Designing a nanobody against a bacterial Aha1-like domain

The target is a bacterial protein annotated as containing an Activator of Hsp90 ATPase homologue 1/2-like C-terminal domain. The site spans helices, strands and loops, and mixes aromatic residues and methionines with polar side chains.

Target sequence: MTTLPAAAFDPALDLELKREVAVPPHLVWRAWTEPALLTQWFTPAPWRTTHCEIDLRPGGQFRTVMEGPNGEKNDSTGCFLFVVPETLLVFTDALGPGYRPLGSGFMTASIAIEPTATGTLYTARALHKDEAGRKQHEEMGFQQGWGTALDQLVALVRGM

The binder is a nanobody of 119 residues, numbered sequentially along the chain rather than by an antibody scheme.

Starting sequence: QVQLVESGGGLVQAGGSLRLSCAASGSISSNRVMGWYRQAPGKQRELVAAIFSGGNTKYADSVKGRFTISRDNAKNTVYLQMNSLKPGDTAVYYCNLELMFGFVISTYWGQGTQVTVSS

In silico complex, binder last:
């Protein structure tokens, strides 16, 4: 089994949400990796994820289609960079499927899943190109947005 | 599809004022940033002002104290009040919208409105 080195957290470039949640690690993994589950939690209400495509491998497509309460629409595609079952998921919006550069990009995200005695230690990081991007993401409400999405994931998993 | 419609540009003498508007199709929902960028010929597009969903604002140093960004949530519209205009403010002004959908940020641009400040 190959364990990837944890990237050092860079407070100038990175944002982090870290929580222990009382749900099993394998269910957190399923919620992230099964399209039928991901669409139920991925976007903070009142937005909805209406479609999701997951090719769960390095370079595989990660596509989400979302709709806001007042007609906002988003159809985004990026790719996975690392897929370590029940442990680590890394994806980016800077590269498309097959690592094709997109000419733009906001972040690379990592979702680390660690078992604990009572559930899962969930560590989500957003990695930014520069301090301006980090500050923008923080001021747009990173903690609130990613925190609400995690609450929705936990609620979904608990009802399974 | 999200669309941004700018208005209010034009020709004005130095020292004068203009008010730009940008109406966005869609929501006054949280997790968004609206703002204004400007681009003079041959130059890179630069931030002028932004207003975050919580009401916090940000300004370029070159316009601080002269320009004011504001928002009407009911109309899904952002305004830029530009006072004490200088010839160096001449540019195409672009409305910008950034939406955050949890883990996804999408960026939208208006078509731009010309602001010309004569000496």
């Amino acid at each position: 089994m190959t364990t990837l080195p944890a990237a050092a957290f860079d407070p100038a470039l990175d944002l982090e949400l870290k929580r222990e949640v009382a749900v099993p690690p394998h269910l957190v993994w399923r919620a992230w990796t099964e399209p039928a589950l991901l669409t139920q939690w991925f976007t903070p209400a009142p937005w909805r994820t209406t479609h999701c495509e997951i090719d769960l491998r390095p370079g595989g497509q990660f596509r989400t289609v979302m709709e806001g309460p007042n007609g906002e629409k988003n159809d985004s595609t990026g790719c996975f960079l690392f897929v370590v079952p029940e442990t680590l998921l890394v994806f980016t919006d800077a590269l498309g499927p097959g690592y094709r550069p997109l000419g733009s990009g906001f972040m690379t995200a990592s979702i680390a899943i660690e078992p604990t005695a009572t559930g899962t230690l969930y560590t989500a990081r957003a990695l930014h190109k520069d301090e301006a991007g980090r500050k923008q993401h923080e001021e747009m409400g990173f903690q609130q947005g990613w925190g609400t999405a995690l609450d929705q994931l936990v609620a979904l998993v608990r009802g399974m | 599809q999200v669309q941004l419609v700018e208005s209010g540009g034009g020709l004005v003498q130095a020292g004068g004022s203009l008010r730009l508007s940008c109406a966005a199709s869609g929501s006054i929902s949280s997790n968004r940033v609206m703002g204004w960028y400007r681009q003079a010929p041959g130059k890179q597009r630069e931030l002028v002002a932004a207003i975050f969903s919580g009401g916090n604002t940000k300004y370029a140093d070159s316009v601080k104290g002269r320009f004011t960004i504001s928002r009407d949530n009911a109309k899904n519209t952002v305004y830029l009040q530009m006072n004490s205009l200088k010839p160096g403010d001449t540019a195409v002004y672009y409305c910008n919208l950034e939406l955050m959908f949890g883990f996804v940020i999408s960026t939208y641009w208006g078509q731009g409105t010309q602001v010309t400040v004569s000496s």

Nothing here is measured: all structures and effects on binding are computed predictions.

At the start, the binder's CDR3 loop makes most of the contacts. Its F103 sits in a pocket formed by target W32, W41, F42, W146 and A149, while its F101 lies against target W47, M66 and N74. CDR1 reaches target N70, E72 and M140, and CDR2 meets target E139. Every change below is in the binder, and each variant is built on and compared with the best design so far.

What happens with E98V/I105M, both in CDR3? Computed binding stays about the same, and neither change is kept. Valine cannot make the glutamate's hydrogen bond to target Q136 but still touches M140. Residue 105 keeps target F106 and trades H137 and M140 for Q136 as the binder shifts. The hydrogen bond to Q136 therefore seems dispensable.

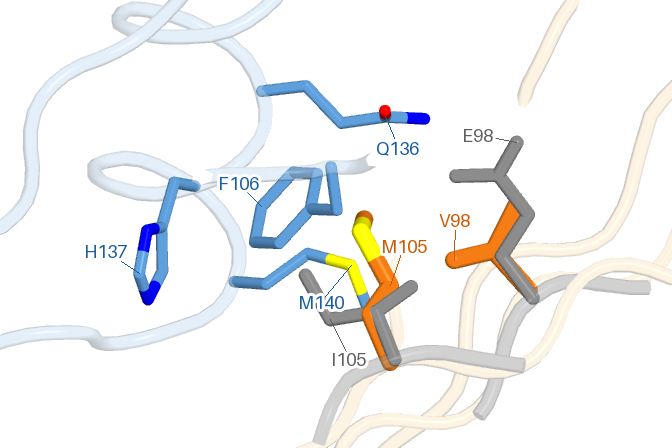
E98V/I105M near target F106, Q136, H137 and M140, with old side chains gray, new ones orange and target residues blue. Each close-up shows one of several predicted models, with close polar atoms joined by dashes; the description keeps to bonds found in a majority of the models.

How does S30P/F103P fare, with prolines in CDR1 and CDR3? It scores below the starting design, and the model cannot place it reliably. S30 has no steady target contact, whereas F103 fills the aromatic pocket. Losing that ring is a plausible cause, though either proline could also distort its loop.

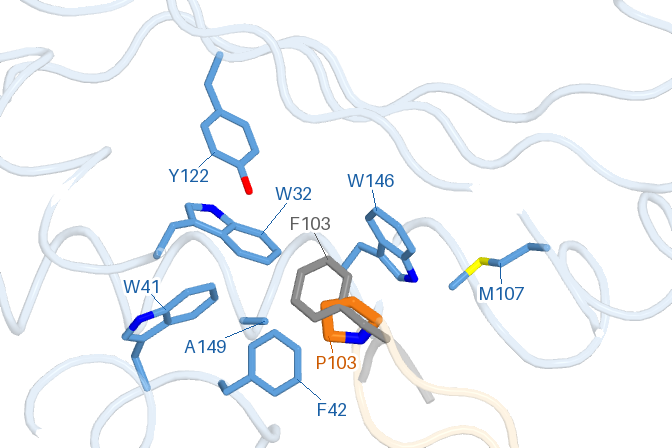
F103P with target W32, W41, F42, W146 and A149.

And L99R/V104I, in CDR3? This variant is a poorer predicted binder, again with no dependable placement. L99 only grazes target M140, and V104 rests on target M66. A new charge or extra bulk could be unwelcome among these nonpolar groups, but the two effects cannot be separated.

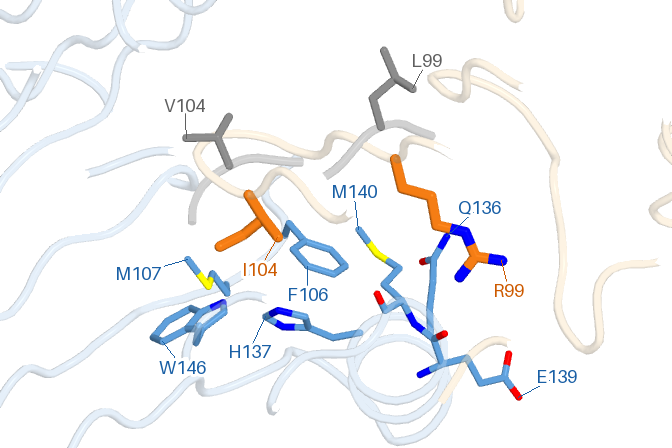
L99R/V104I near target F106, M107, M140 and W146.

What about the CDR3 neighbors G102R/F103A? Computed binding goes down, and the complex becomes uncertain. The backbone of G102 had hydrogen-bonded to target W146. Arginine adds a long, charged side chain there while alanine removes the ring from the pocket, and either could be costly.

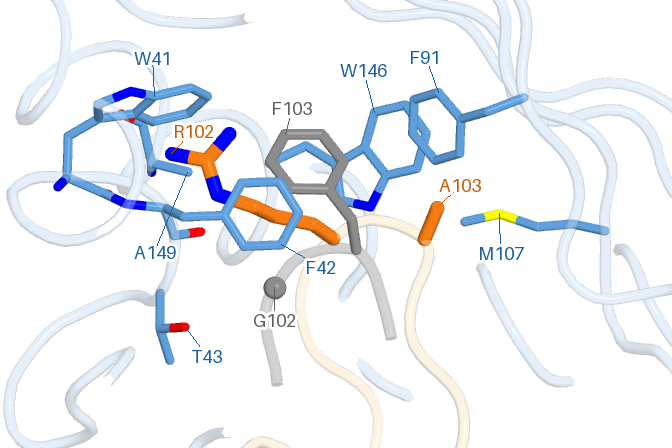
G102R/F103A laid onto the earlier design's pose, with target W41, F42, W146 and A149.

What does F101L do on its own? Computed binding goes up sharply, and this becomes the best design so far. Leucine touches the same target residues as phenylalanine: W47, M66 and N74. In CDR1, the S27 backbone gains a hydrogen bond to target W47 and N31 gains one to target Q144, although CDR3 loses contacts with M140 and H137. The smaller, still hydrophobic side chain may let the binder settle more comfortably.

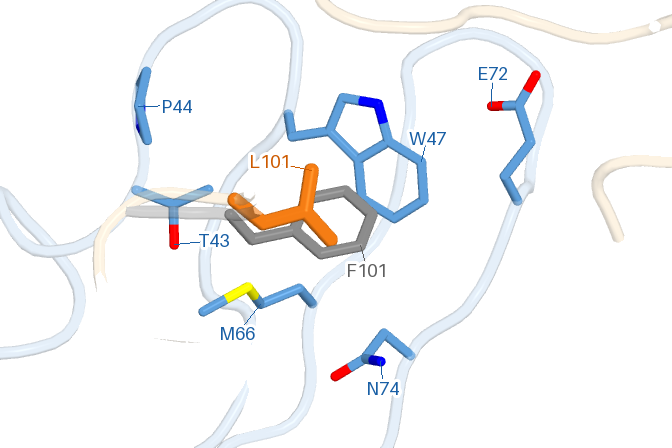
F101L with target W47, M66, E72 and N74.

With L101 in place, how does V33I/E98D compare? It is expected to reduce affinity. In CDR1, I33 keeps target M140 and adds Q136, and D98 retains the hydrogen bond to Q136. Binder F52 loses M140, but other contacts appear, so the contacts give no clear explanation.

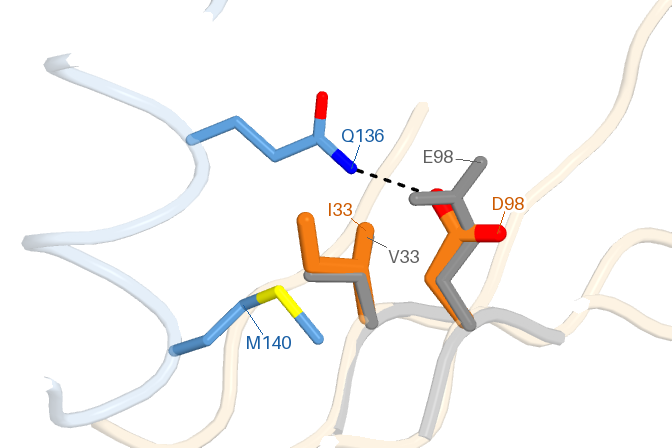
V33I/E98D beside target Q136 and M140.

What follows from putting a charge in CDR3 with I105E? The prediction hardly moves, and the change is not kept. Glutamate still meets target F106 but lets go of M140, which binder M100 picks up while losing F142. Position 105 apparently does not need a hydrophobic side chain.

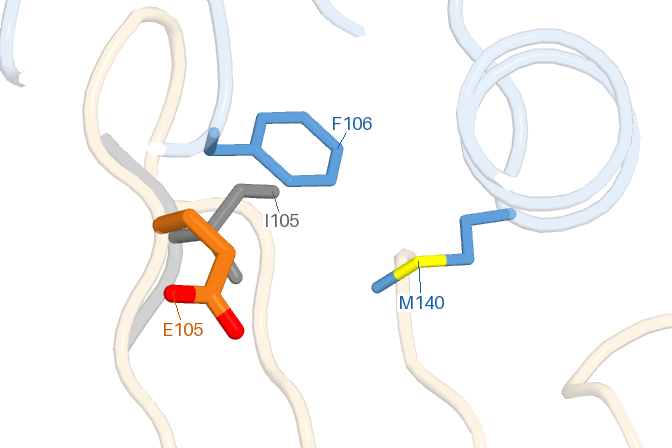
I105E with target F106 and M140.

How does the binder respond to V33I/L101T? It is far less likely to bind, by the model. The binder moves: residue 101 leaves target W47, M66 and N74 for F106 and M140, and residue 33 goes from M140 to E72. Binder S27 loses its hold on W47, P69 and E72. Threonine may be too short and polar for leucine's place, though V33I may share the blame.

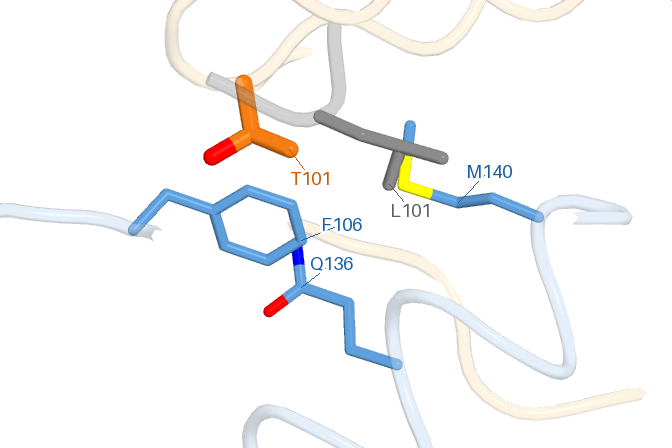
L101T with target F106, Q136 and M140, the old binder laid onto the new pose.

What if F52Y, in CDR2, accompanies E98D? The variant scores level with the best design so far and is set aside. Tyrosine keeps target Q136 and E139 but not M140, and D98 again bonds to Q136. Since E98D is tolerated here, V33I is the likelier cause of the earlier drop with V33I/E98D.

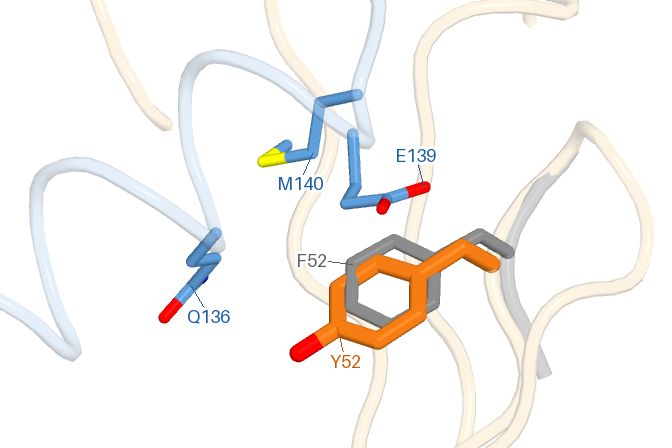
F52Y with target Q136, E139 and M140.

Where does R32I/L99S lead, in CDR1 and CDR3? Computed binding falls steeply, and no reliable complex emerges. Both original residues only brush target M140, and L99 also brushes W47. Such light contacts do not explain the loss, so these residues may help to shape the loops.

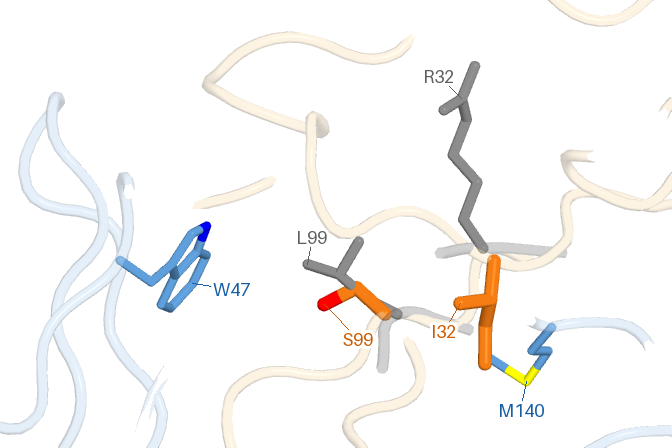
R32I/L99S laid onto the earlier design's pose, with target W47 and M140.

What comes of G54S/F103P? This is a much poorer predicted binder. Position 54, in CDR2, has no steady contact before or after. Proline stays near target F42, W146 and A149 but no longer reaches W32 and W41. The binder shifts, and its L101 loses target N74. An underfilled pocket is the likely problem.

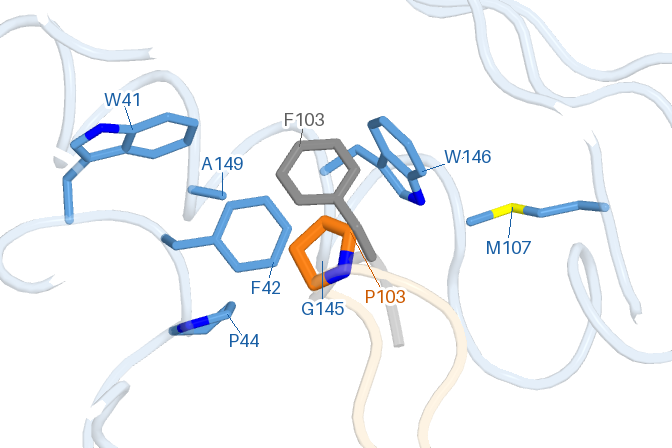
F103P with target W41, F42, W146 and A149.

How about N31D/F103V? It scores far below the best design so far. N31 had hydrogen-bonded to target Q144 and the backbone of M140, and aspartate, lacking the amide's donor group, keeps neither bond. Valine retains only target F42 and W146 in the pocket. Either loss could account for the result.

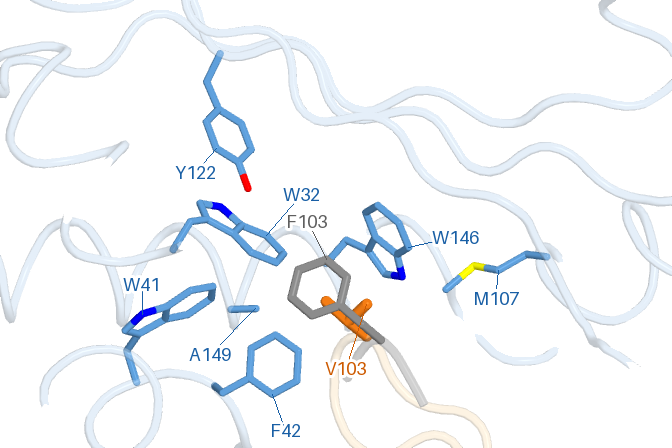
F103V with target W32, W41, F42, W146 and A149.

And if N31D is paired with E98Y? Affinity is expected to drop greatly. The binder repositions, with D31 abandoning target M140 and Q144 to hydrogen-bond to W47. Y98 replaces the bond to Q136 with contacts to target F106, Q136 and M140, while binder S27 loses its bond to W47 and its contact with P69. The new contacts apparently do not make up for the old arrangement.

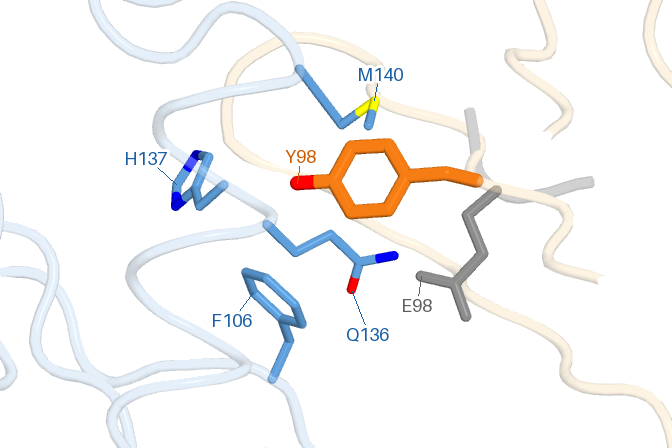
E98Y with target F106, Q136, H137 and M140.

What is the effect of S27V/F103Y? Computed binding is essentially unchanged, so neither change is carried forward. Tyrosine keeps target W32, W41, F42 and W146, exchanges A149 for I111, and hydrogen-bonds to Y122. V27 keeps the backbone bond to target E72 but loses W47 and P69. The pocket seems to accept another aromatic ring, although a gain at one position could hide a loss at the other.

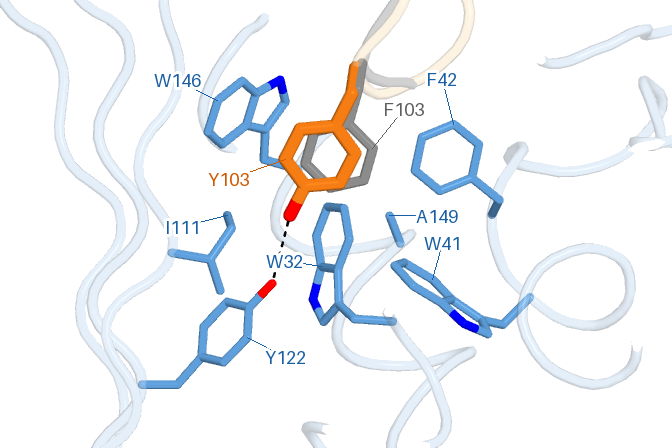
F103Y with target W32, W41, F42, I111, Y122 and W146.

How does N31I/M100L do? By the model, it is much less likely to bind. Isoleucine has no polar side-chain group and makes no steady contact where N31 bonded to target M140 and Q144. Residue 100 moves from target G141 and F142 to H137 and M140. Another large drop on replacing N31 suggests that its amide matters, though it is never changed alone.

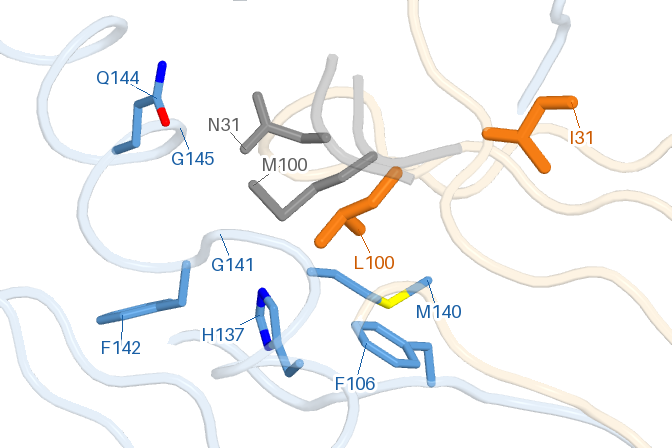
N31I/M100L with target H137, M140, G141, F142 and Q144.

What does G26N/F103I bring? The variant scores below the best design so far. Isoleucine touches the same pocket residues as phenylalanine. In CDR1, N26 rests against target E72, which glycine only skimmed, but neighboring S27 loses W47, P69 and E72. The cost may come from a disturbed CDR1, or from a pocket that prefers a flat ring.

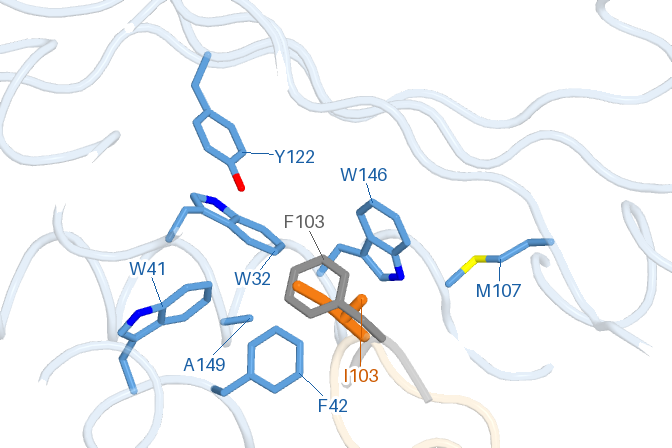
F103I with target W32, W41, F42, W146 and A149.

What happens with S27Y/L99M? It is a better predicted binder and becomes the best design so far. Y27 lies against target P46, W47 and P69, keeping the backbone bond to E72 but not the one to W47. M99 makes fuller contact with W47 than leucine did. Aromatic rings pair well with proline and tryptophan, and methionine is flexible and nonpolar, so both changes may improve coverage of this patch.

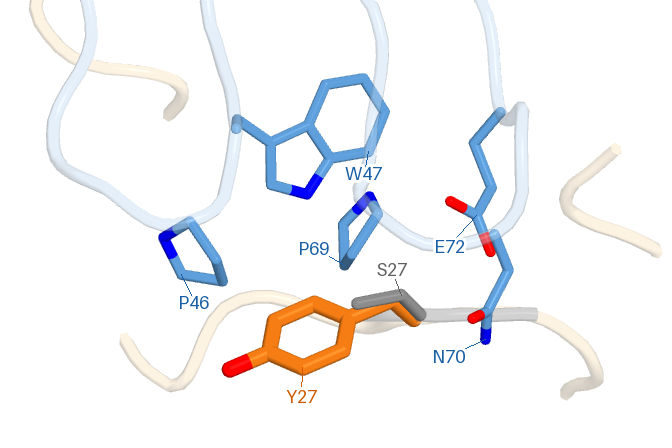
S27Y with target P46, W47, P69, N70 and E72.

Building on that, how does R32Y/E98K fare? Computed binding goes up, and both changes are kept. Y32, like arginine, only grazes target M140. K98 gives up the hydrogen bond to target Q136 and lies against M140, and binder V33 also loses Q136. The contacts do not explain the gain well, and neither change can be credited alone.

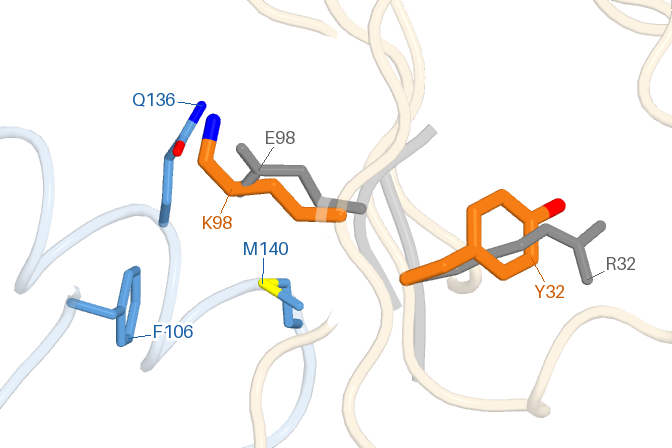
R32Y/E98K near target F106, Q136 and M140.

The best design overall carries S27Y/R32Y/E98K/L99M/F101L. It scores far above the start, and its interface is predicted with confidence.

Final sequence: QVQLVESGGGLVQAGGSLRLSCAASGYISSNYVMGWYRQAPGKQRELVAAIFSGGNTKYADSVKGRFTISRDNAKNTVYLQMNSLKPGDTAVYYCNLKMMLGFVISTYWGQGTQVTVSS

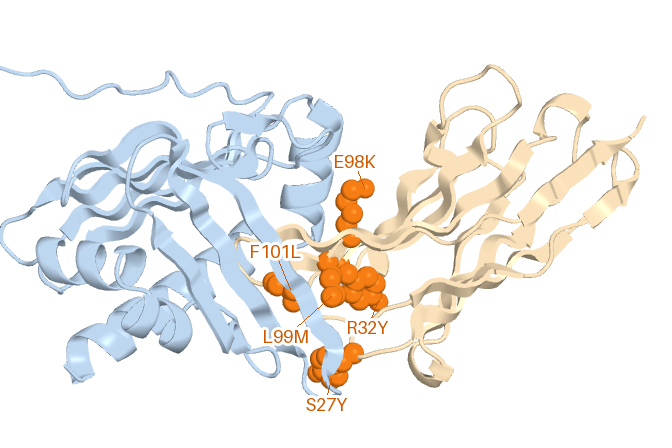
The final complex, with the target pale blue, the binder pale orange and side chains that differ from the start as orange spheres.

The predictions favor an aromatic ring at binder position 103, phenylalanine or possibly tyrosine, in the pocket around target W32, W41, F42 and W146. They favor leucine at 101 against target W47, M66 and N74, the only gain traced to a single change. Asparagine at 31 supplies hydrogen bonds to target Q144 and the M140 backbone, while tyrosine at 27 and methionine at 99 together cover the patch around W47. Binder positions 98 and 105 look more permissive, and tyrosine at 32 with lysine at 98 is favored as a pair.

The predictions argue against nonaromatic residues at 103, threonine at 101, arginine or serine at 99, isoleucine at 33, and replacing N31. Each was tried only alongside another change, so these are cautions rather than firm rules.